User: The target is a DUF4258 domain-containing protein from Betaproteobacteria, possibly just one domain: MSHTIQHTDAIATACRGIAMQISNHALTQMKQRAITGSTIHYLIEWGRKAYDHKGAVIRYFDKTRRIQLRKHVGASHVKQLENQLNAYVVVSTSGQIITVGHRYKRILRN

The starting binder is a nanobody: QVQLQESGGGLVQSGGSLRLSCAASRNIFSFLAMGWYRQAPGNQRELVASILRYGLTFYVDSVKGRFTISRDIAENTVYLQMNSLNPEDTAVYYCKGIVAKKPKDPEYWGKGTQVTVSS

Backbone model:
Amino acid sequence: MSHTIQHTDAIATACRGIAMQISNHALTQMKQRAITGSTIHYLIEWGRKAYDHKGAVIRYFDKTRRIQLRKHVGASHVKQLENQLNAYVVVSTSGQIITVGHRYKRILRN
Amino acid sequence: QVQLQESGGGLVQSGGSLRLSCAASRNIFSFLAMGWYRQAPGNQRELVASILRYGLTFYVDSVKGRFTISRDIAENTVYLQMNSLNPEDTAVYYCKGIVAKKPKDPEYWGKGTQVTVSS
Repeated sequence: MSHTIQHTDAIATACRGIAMQISNHALTQMKQRAITGSTIHYLIEWGRKAYDHKGAVIRYFDKTRRIQLRKHVGASHVKQLENQLNAYVVVSTSGQIITVGHRYKRILRN
Repeated sequence: QVQLQESGGGLVQSGGSLRLSCAASRNIFSFLAMGWYRQAPGNQRELVASILRYGLTFYVDSVKGRFTISRDIAENTVYLQMNSLNPEDTAVYYCKGIVAKKPKDPEYWGKGTQVTVSS
């Protein structure tokens, strides 16, 4: 059995994945809920992960992860994000971002 | 299980350019996100740029307009093109990969490549 190099197949497969990675629903939610692409990147990089028991992973900032975020990007940048620190993102097992939103906070924050 | 190998670092004069490469041992589309971090002596490792599986890119403010993250999916390689370098860009640059399977799945890091920008 000859060994076949499959460059073309790998490229086609990877390109198909790019177009389907953020659902139209999540894009609409980002605009409606004022959640920026920067916040999505930070949630993926440093968010706390929790299993939603439906096959997806929720990423969000708890108190510890907000401290880590400040260490990584600096206090000034975190202040720019202040209204988004309660954001969360839901990522499917295929890696698609399917939901973005805000978590309720304790009464000490608006 | 997953290996990331950086290359392309070196010494360059201020205003110069370098291109970093991060070769992955498996299909880079299996990562939710890939990106570049850097660490200067005495500092914490900081995010520089990242690219989501979807192609959406992010850059920290200090590198916007100068650095470009890209990838070659067929070669399983992520690149960081660094232009208009200055001495504050001097650091060890690390490639990072994030897998989306389970909350406990590890993040993957390369061993790093040194970038030194002289005055």

Where does it sit?

Model: Against the target's helical stretch from Gly37 to Glu45, with neighbouring strands and loops. Numbering runs sequentially along each chain, without an antibody scheme. All structures and binding effects here are computed, not measured.

User: In the binder, what about arginine 53 to asparagine in CDR2 and valine 99 to leucine in CDR3? Arg53 touches the target's Gln21 and hydrogen-bonds to its Ser94 backbone; Val99 grazes its Arg59.

Model: The pair is expected to enhance affinity and becomes the baseline. Asn53 trades the Ser94 bond for one to Gln21, plausibly a good amide pairing, while Leu99 stays peripheral. Neither replacement is isolated.

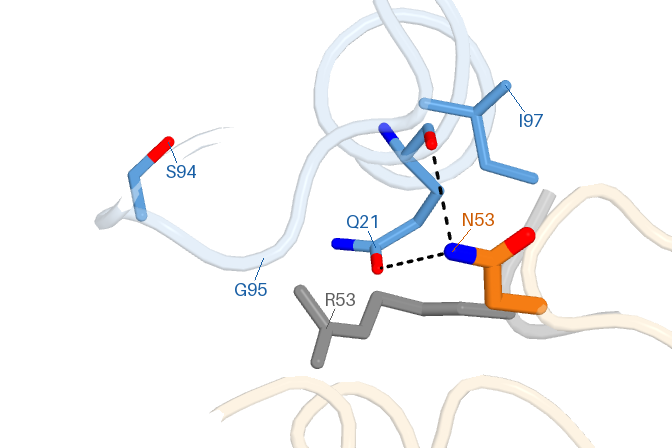
Arginine 53 to asparagine near target Gln21 and Ser94, with the old side chain gray, the new orange and target residues blue. Throughout, dashed lines are the polar contacts of just the one model drawn; the text follows the consensus of the predictions, so the two can differ.

User: And tyrosine 54 to phenylalanine with lysine 101 to arginine? Tyr54 rests on the target's Gln21, Ile22 and Ile97; Lys101 brushes its Thr93.

Model: The modelled interaction gets stronger, so both stay. Phe54 keeps the two isoleucines, whose greasy surface may favor a ring without a hydroxyl. Arg101 only skims the target, though it could contribute.

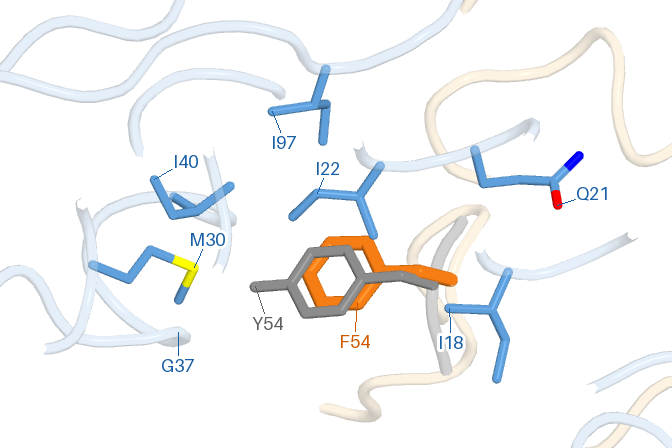
Tyrosine 54 to phenylalanine near target Gln21, Ile22 and Ile97.

User: Aspartate 105 to glycine? This CDR3 residue's backbone hydrogen-bonds to target Lys49.

Model: A large predicted loss, with no reliable placement of the binder, so Asp105 stays. Glycine may make the loop too flexible.

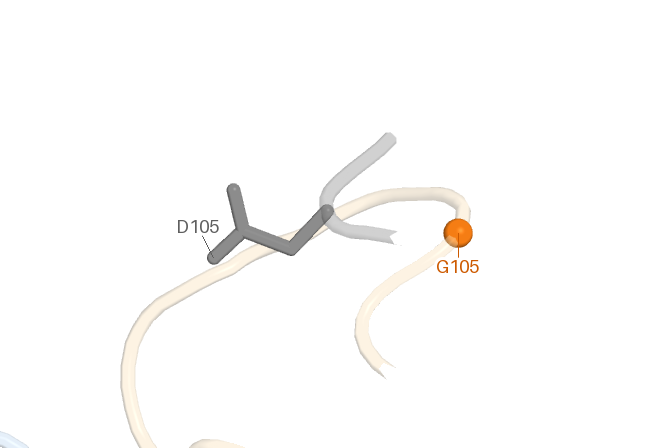
Aspartate 105 to glycine, with no target residue close enough to show.

User: Phenylalanine 29 to serine, in CDR1, with asparagine 53 to phenylalanine? Both touch target Gln21; Phe29 also meets its Gly17, and Asn53 bonds to its Gly95 backbone.

Model: This is expected to be a far weaker binder and is dropped. Its position is uncertain, but a ring at 53 cannot make asparagine's side-chain hydrogen bonds, which may matter.

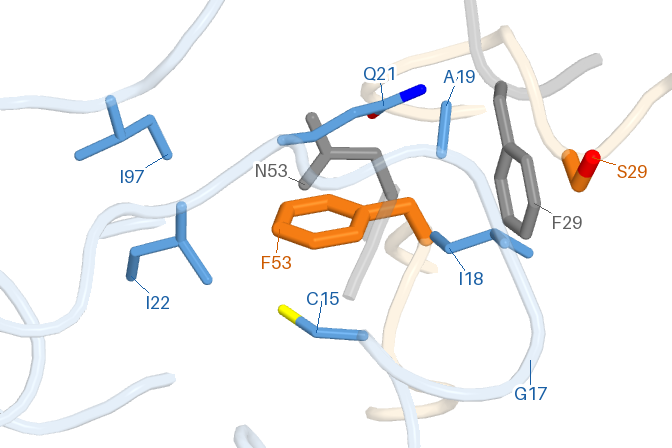
Asparagine 53 to phenylalanine and phenylalanine 29 to serine near target Gly17, Ile18 and Gln21.

User: Leucine 56 to phenylalanine? It lies against target Gly37.

Model: A predicted gain, carried forward. Phe56 also covers target Ser38, probably because small residues leave room for a flat ring against the helix.

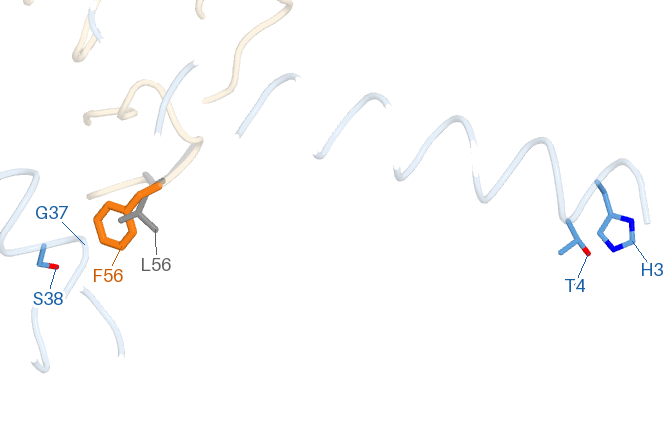
Leucine 56 to phenylalanine near target Gly37 and Ser38.

User: What about phenylalanine 29 to serine, alanine 33 to isoleucine and aspartate 105 to histidine? Phe29 contacts target Gln21, while Ala33 and Asp105 only graze its Ile44 and Lys49, respectively.

Model: Together they are expected to enhance affinity, and all enter the baseline. Ile33 fills space against the target's His41, Ile44 and Glu45. His105 nestles against its Lys49, Val57 and Val91 and hydrogen-bonds to Arg59. That added packing likely helps, though the credit cannot be divided. Ser29 makes little contact yet is tolerated, casting suspicion on Phe53 in the earlier step.

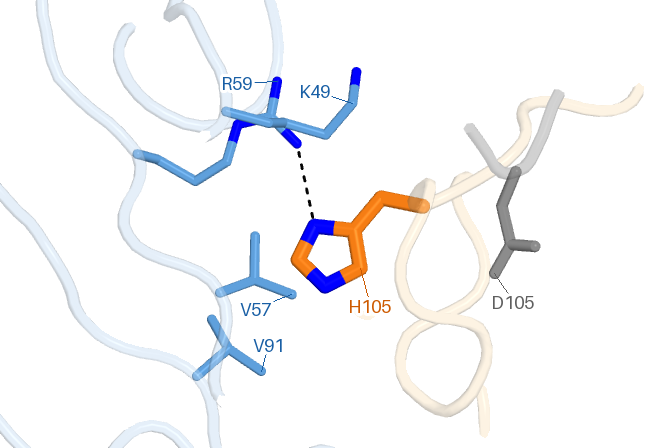
Aspartate 105 to histidine near target Lys49, Val57, Arg59 and Val91, with the old binder overlaid on the new pose.

User: Threonine 57 to arginine with proline 106 to tyrosine? Neither has a lasting target contact.

Model: The modelled interaction gets weaker, and the baseline stands. Neither new residue engages the target, but the binder's Ala100, Arg101 and Lys104 lose contacts, suggesting a disturbed CDR3.

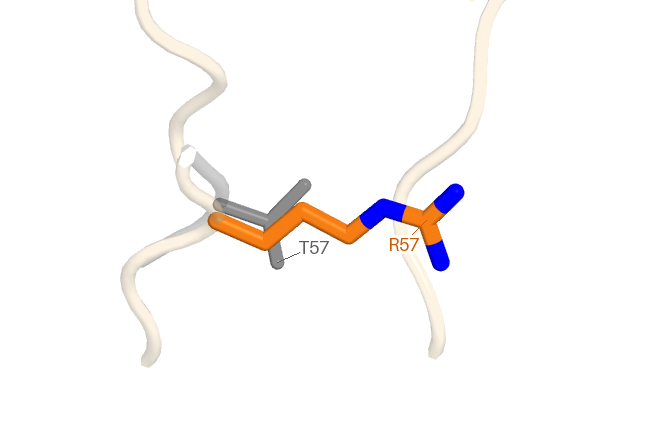
Threonine 57 to arginine, with no target residue within drawing range.

User: Isoleucine 28 to valine, in CDR1? It makes no consistent contact either.

Model: Predicted affinity is essentially unchanged, and Ile28 stays. Valine also remains off the interface, where one carbon presumably matters little.

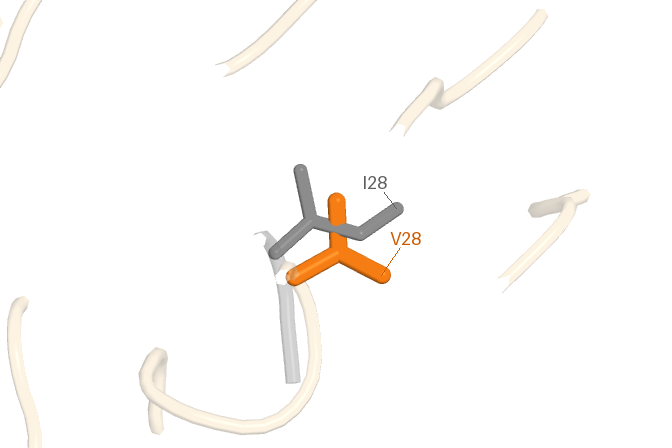
Isoleucine 28 to valine, with no target residue near enough to appear.

User: Glutamate 107 to aspartate, another residue without a steady contact?

Model: That is expected to reduce affinity sharply, so Glu107 remains. Aspartate makes no stable contact, but the binder's Pro103 and Lys104 lose backbone bonds to target Tyr51 and Lys49. The longer side chain may support the loop's shape; the contacts do not show how.

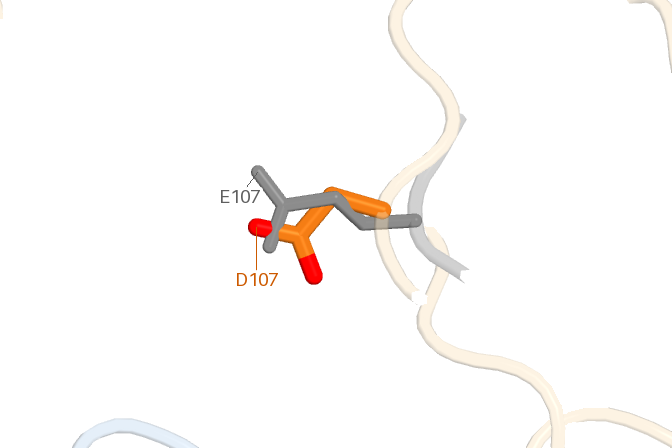
Glutamate 107 to aspartate, with no target residue close enough to show.

User: Isoleucine 33 to phenylalanine with serine 50 to asparagine? Ile33 touches the target's His41, Ile44 and Glu45; Ser50 hydrogen-bonds to that histidine.

Model: A large predicted loss, and neither is kept. Phe33 loses His41, while Asn50 keeps the bond and presses against it. Two larger residues may crowd this part of the helix.

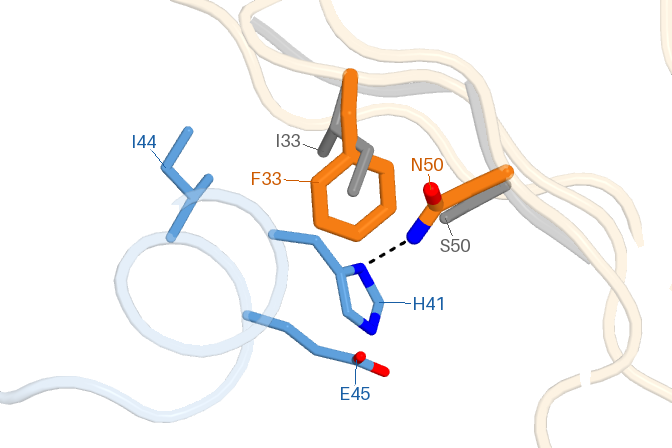
Isoleucine 33 to phenylalanine and serine 50 to asparagine near target His41, Ile44 and Glu45.

User: Isoleucine 98 to valine with alanine 100 to phenylalanine? They sit on target Ile44 and Gly95, respectively.

Model: The modelled interaction gets much weaker, with no dependable pose, so the baseline holds. Valine may underfill its space, or phenylalanine may not fit against the glycine.

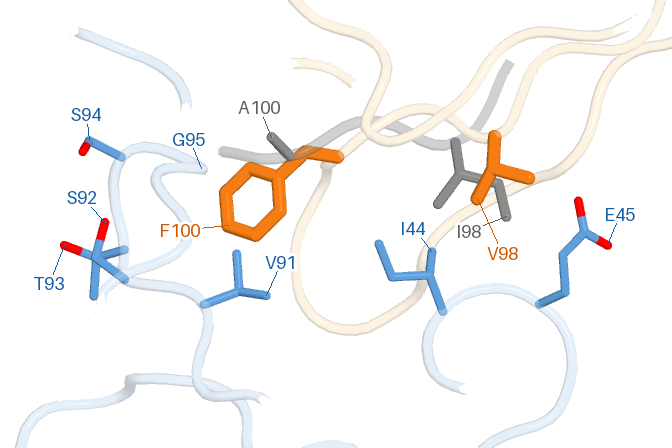
Alanine 100 to phenylalanine and isoleucine 98 to valine near target Ile44, Val91 and Gly95.

User: Proline 106 to tyrosine alone? The proline has no regular partner on the target.

Model: This is expected to be a much weaker binder and is discarded. Tyrosine finds no partner, and the binder again loses its contacts from Ala100, Arg101 and Lys104 to target Gly95, Ser94 and Lys49. Proline's rigidity probably holds CDR3 in shape.

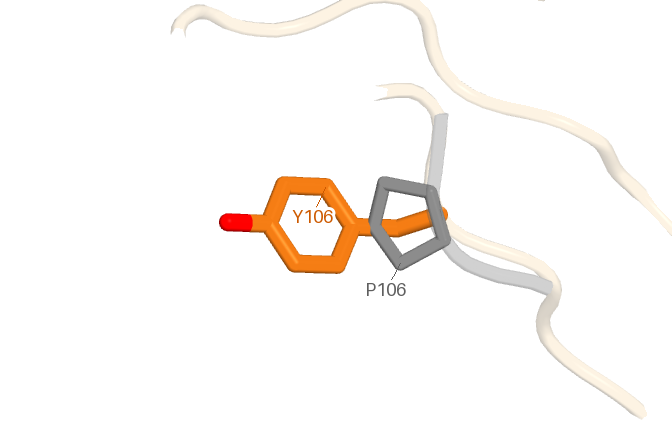
Proline 106 to tyrosine, with no target residue within drawing range.

User: Leucine 32 to methionine with histidine 105 to glutamine? Leu32 covers the target's Ile44, Val91 and Ile97; His105 meets its Lys49, Val57, Val91 and Arg59.

Model: These are expected to reduce affinity greatly and are not adopted. Met32 loses Ile97. Gln105 keeps Val57 and the Arg59 bond but loses the rest, suggesting that the bond cannot make up for thinner packing.

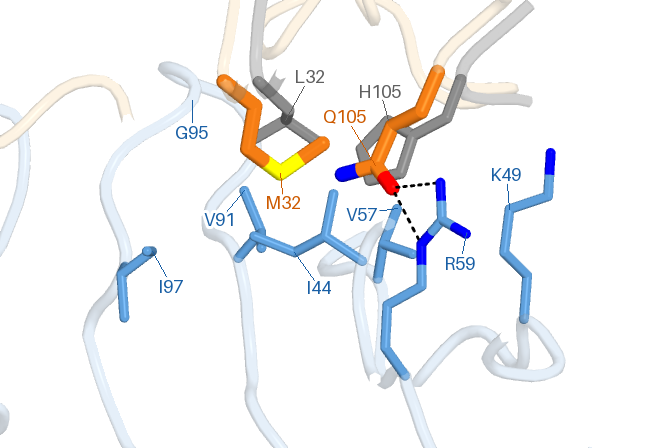
Histidine 105 to glutamine and leucine 32 to methionine near target Ile44, Val57, Arg59 and Val91.

User: Leucine 32 to phenylalanine with proline 103 to arginine? Leu32 has those same hydrophobic partners; Pro103 rests on target Tyr51 and bonds to it through the backbone.

Model: The predicted loss is large, leaving the baseline intact. Phe32 adds target Gly95, and Arg103 swaps the Tyr51 bond for one to the target's Gly55 backbone. Yet the binder's Ile33, Asn53 and Phe56 lose contacts, so extra bulk or a looser loop may spoil the fit.

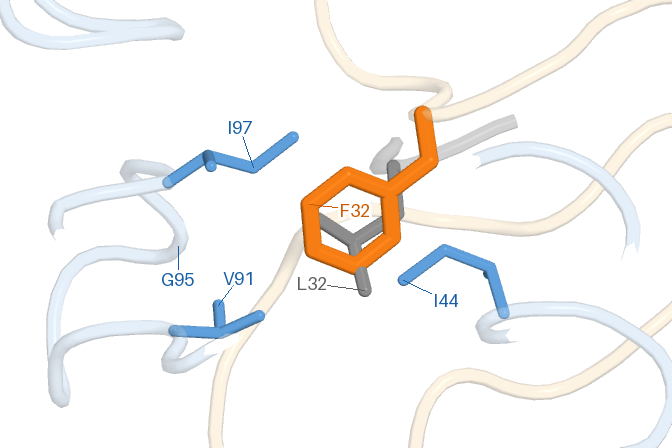
Leucine 32 to phenylalanine near target Ile44, Val91, Gly95 and Ile97.

User: Phenylalanine 56 to tyrosine? The ring covers target Gly37 and Ser38.

Model: The modelled interaction is about the same, and Phe56 stays. Tyrosine keeps both contacts and bonds to the Ser38 backbone, perhaps merely replacing a bond to water.

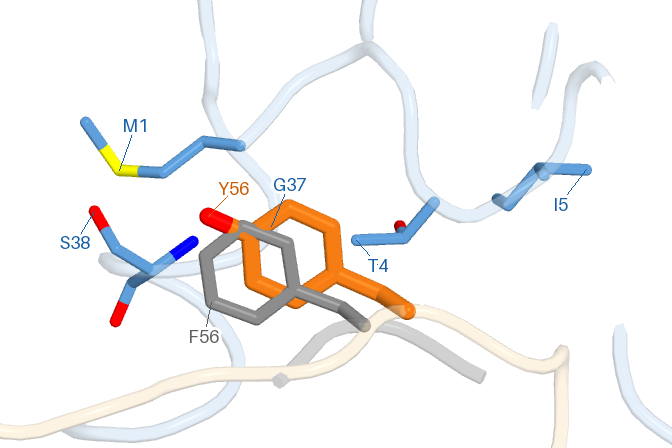
Phenylalanine 56 to tyrosine near target Gly37 and Ser38.

User: Lysine 104 to glutamate with histidine 105 to leucine? Lys104's backbone bonds to target Lys49; His105 contacts that lysine and the target's Val57, Val91 and Arg59.

Model: This pair is expected to reduce affinity substantially and is set aside. The pose shifts: Glu104 keeps the backbone bond, but Leu105 sits on target Ile44 and Val91 without bonding to Arg59. Losing histidine's polar ring or reversing the charge could be responsible.

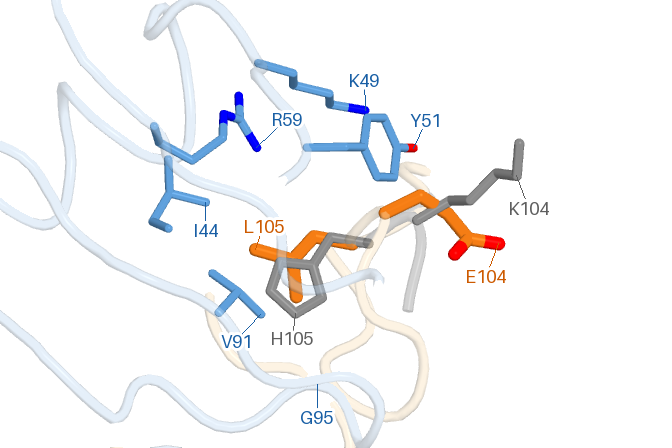
Histidine 105 to leucine and lysine 104 to glutamate near target Ile44, Lys49, Arg59 and Val91, with the old binder overlaid on the new pose.

User: Which design comes out best, and what does this target want?

Model: The baseline carrying Ser29, Ile33, Asn53, Phe54, Phe56, Leu99, Arg101 and His105 has a confidently modelled interface and is expected to bind far more strongly than the start: QVQLQESGGGLVQSGGSLRLSCAASRNISSFLIMGWYRQAPGNQRELVASILNFGFTFYVDSVKGRFTISRDIAENTVYLQMNSLNPEDTAVYYCKGILARKPKHPEYWGKGTQVTVSS

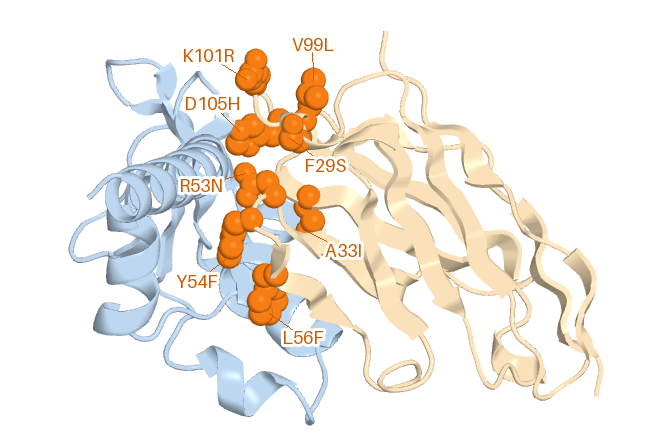
The final complex, with the target pale blue, the binder pale orange and side chains differing from the start as orange spheres.

The predictions favor aliphatic binder residues at 32, 33 and 98 around target Ile44. They favor aromatic rings at 54, against target Ile22, Met30, Ile40 and Ile97, and at 56 and 58, along the helix near its Ser38.

Polar contacts surround this core: binder Ser50 with target His41, Asn53 with Gln21, and Tyr37 and Lys96 with Glu45. At binder position 105, histidine offers both packing and a bond to target Arg59, next to backbone bonds from 103 and 104 to target Tyr51 and Lys49.

The predictions argue against extra bulk at binder positions 32, 33, 50, 53 and 100, although that evidence comes from paired replacements. They also favor avoiding glycine at 105 and preserving Pro106 and Glu107, which seem to support CDR3 without steadily touching the target.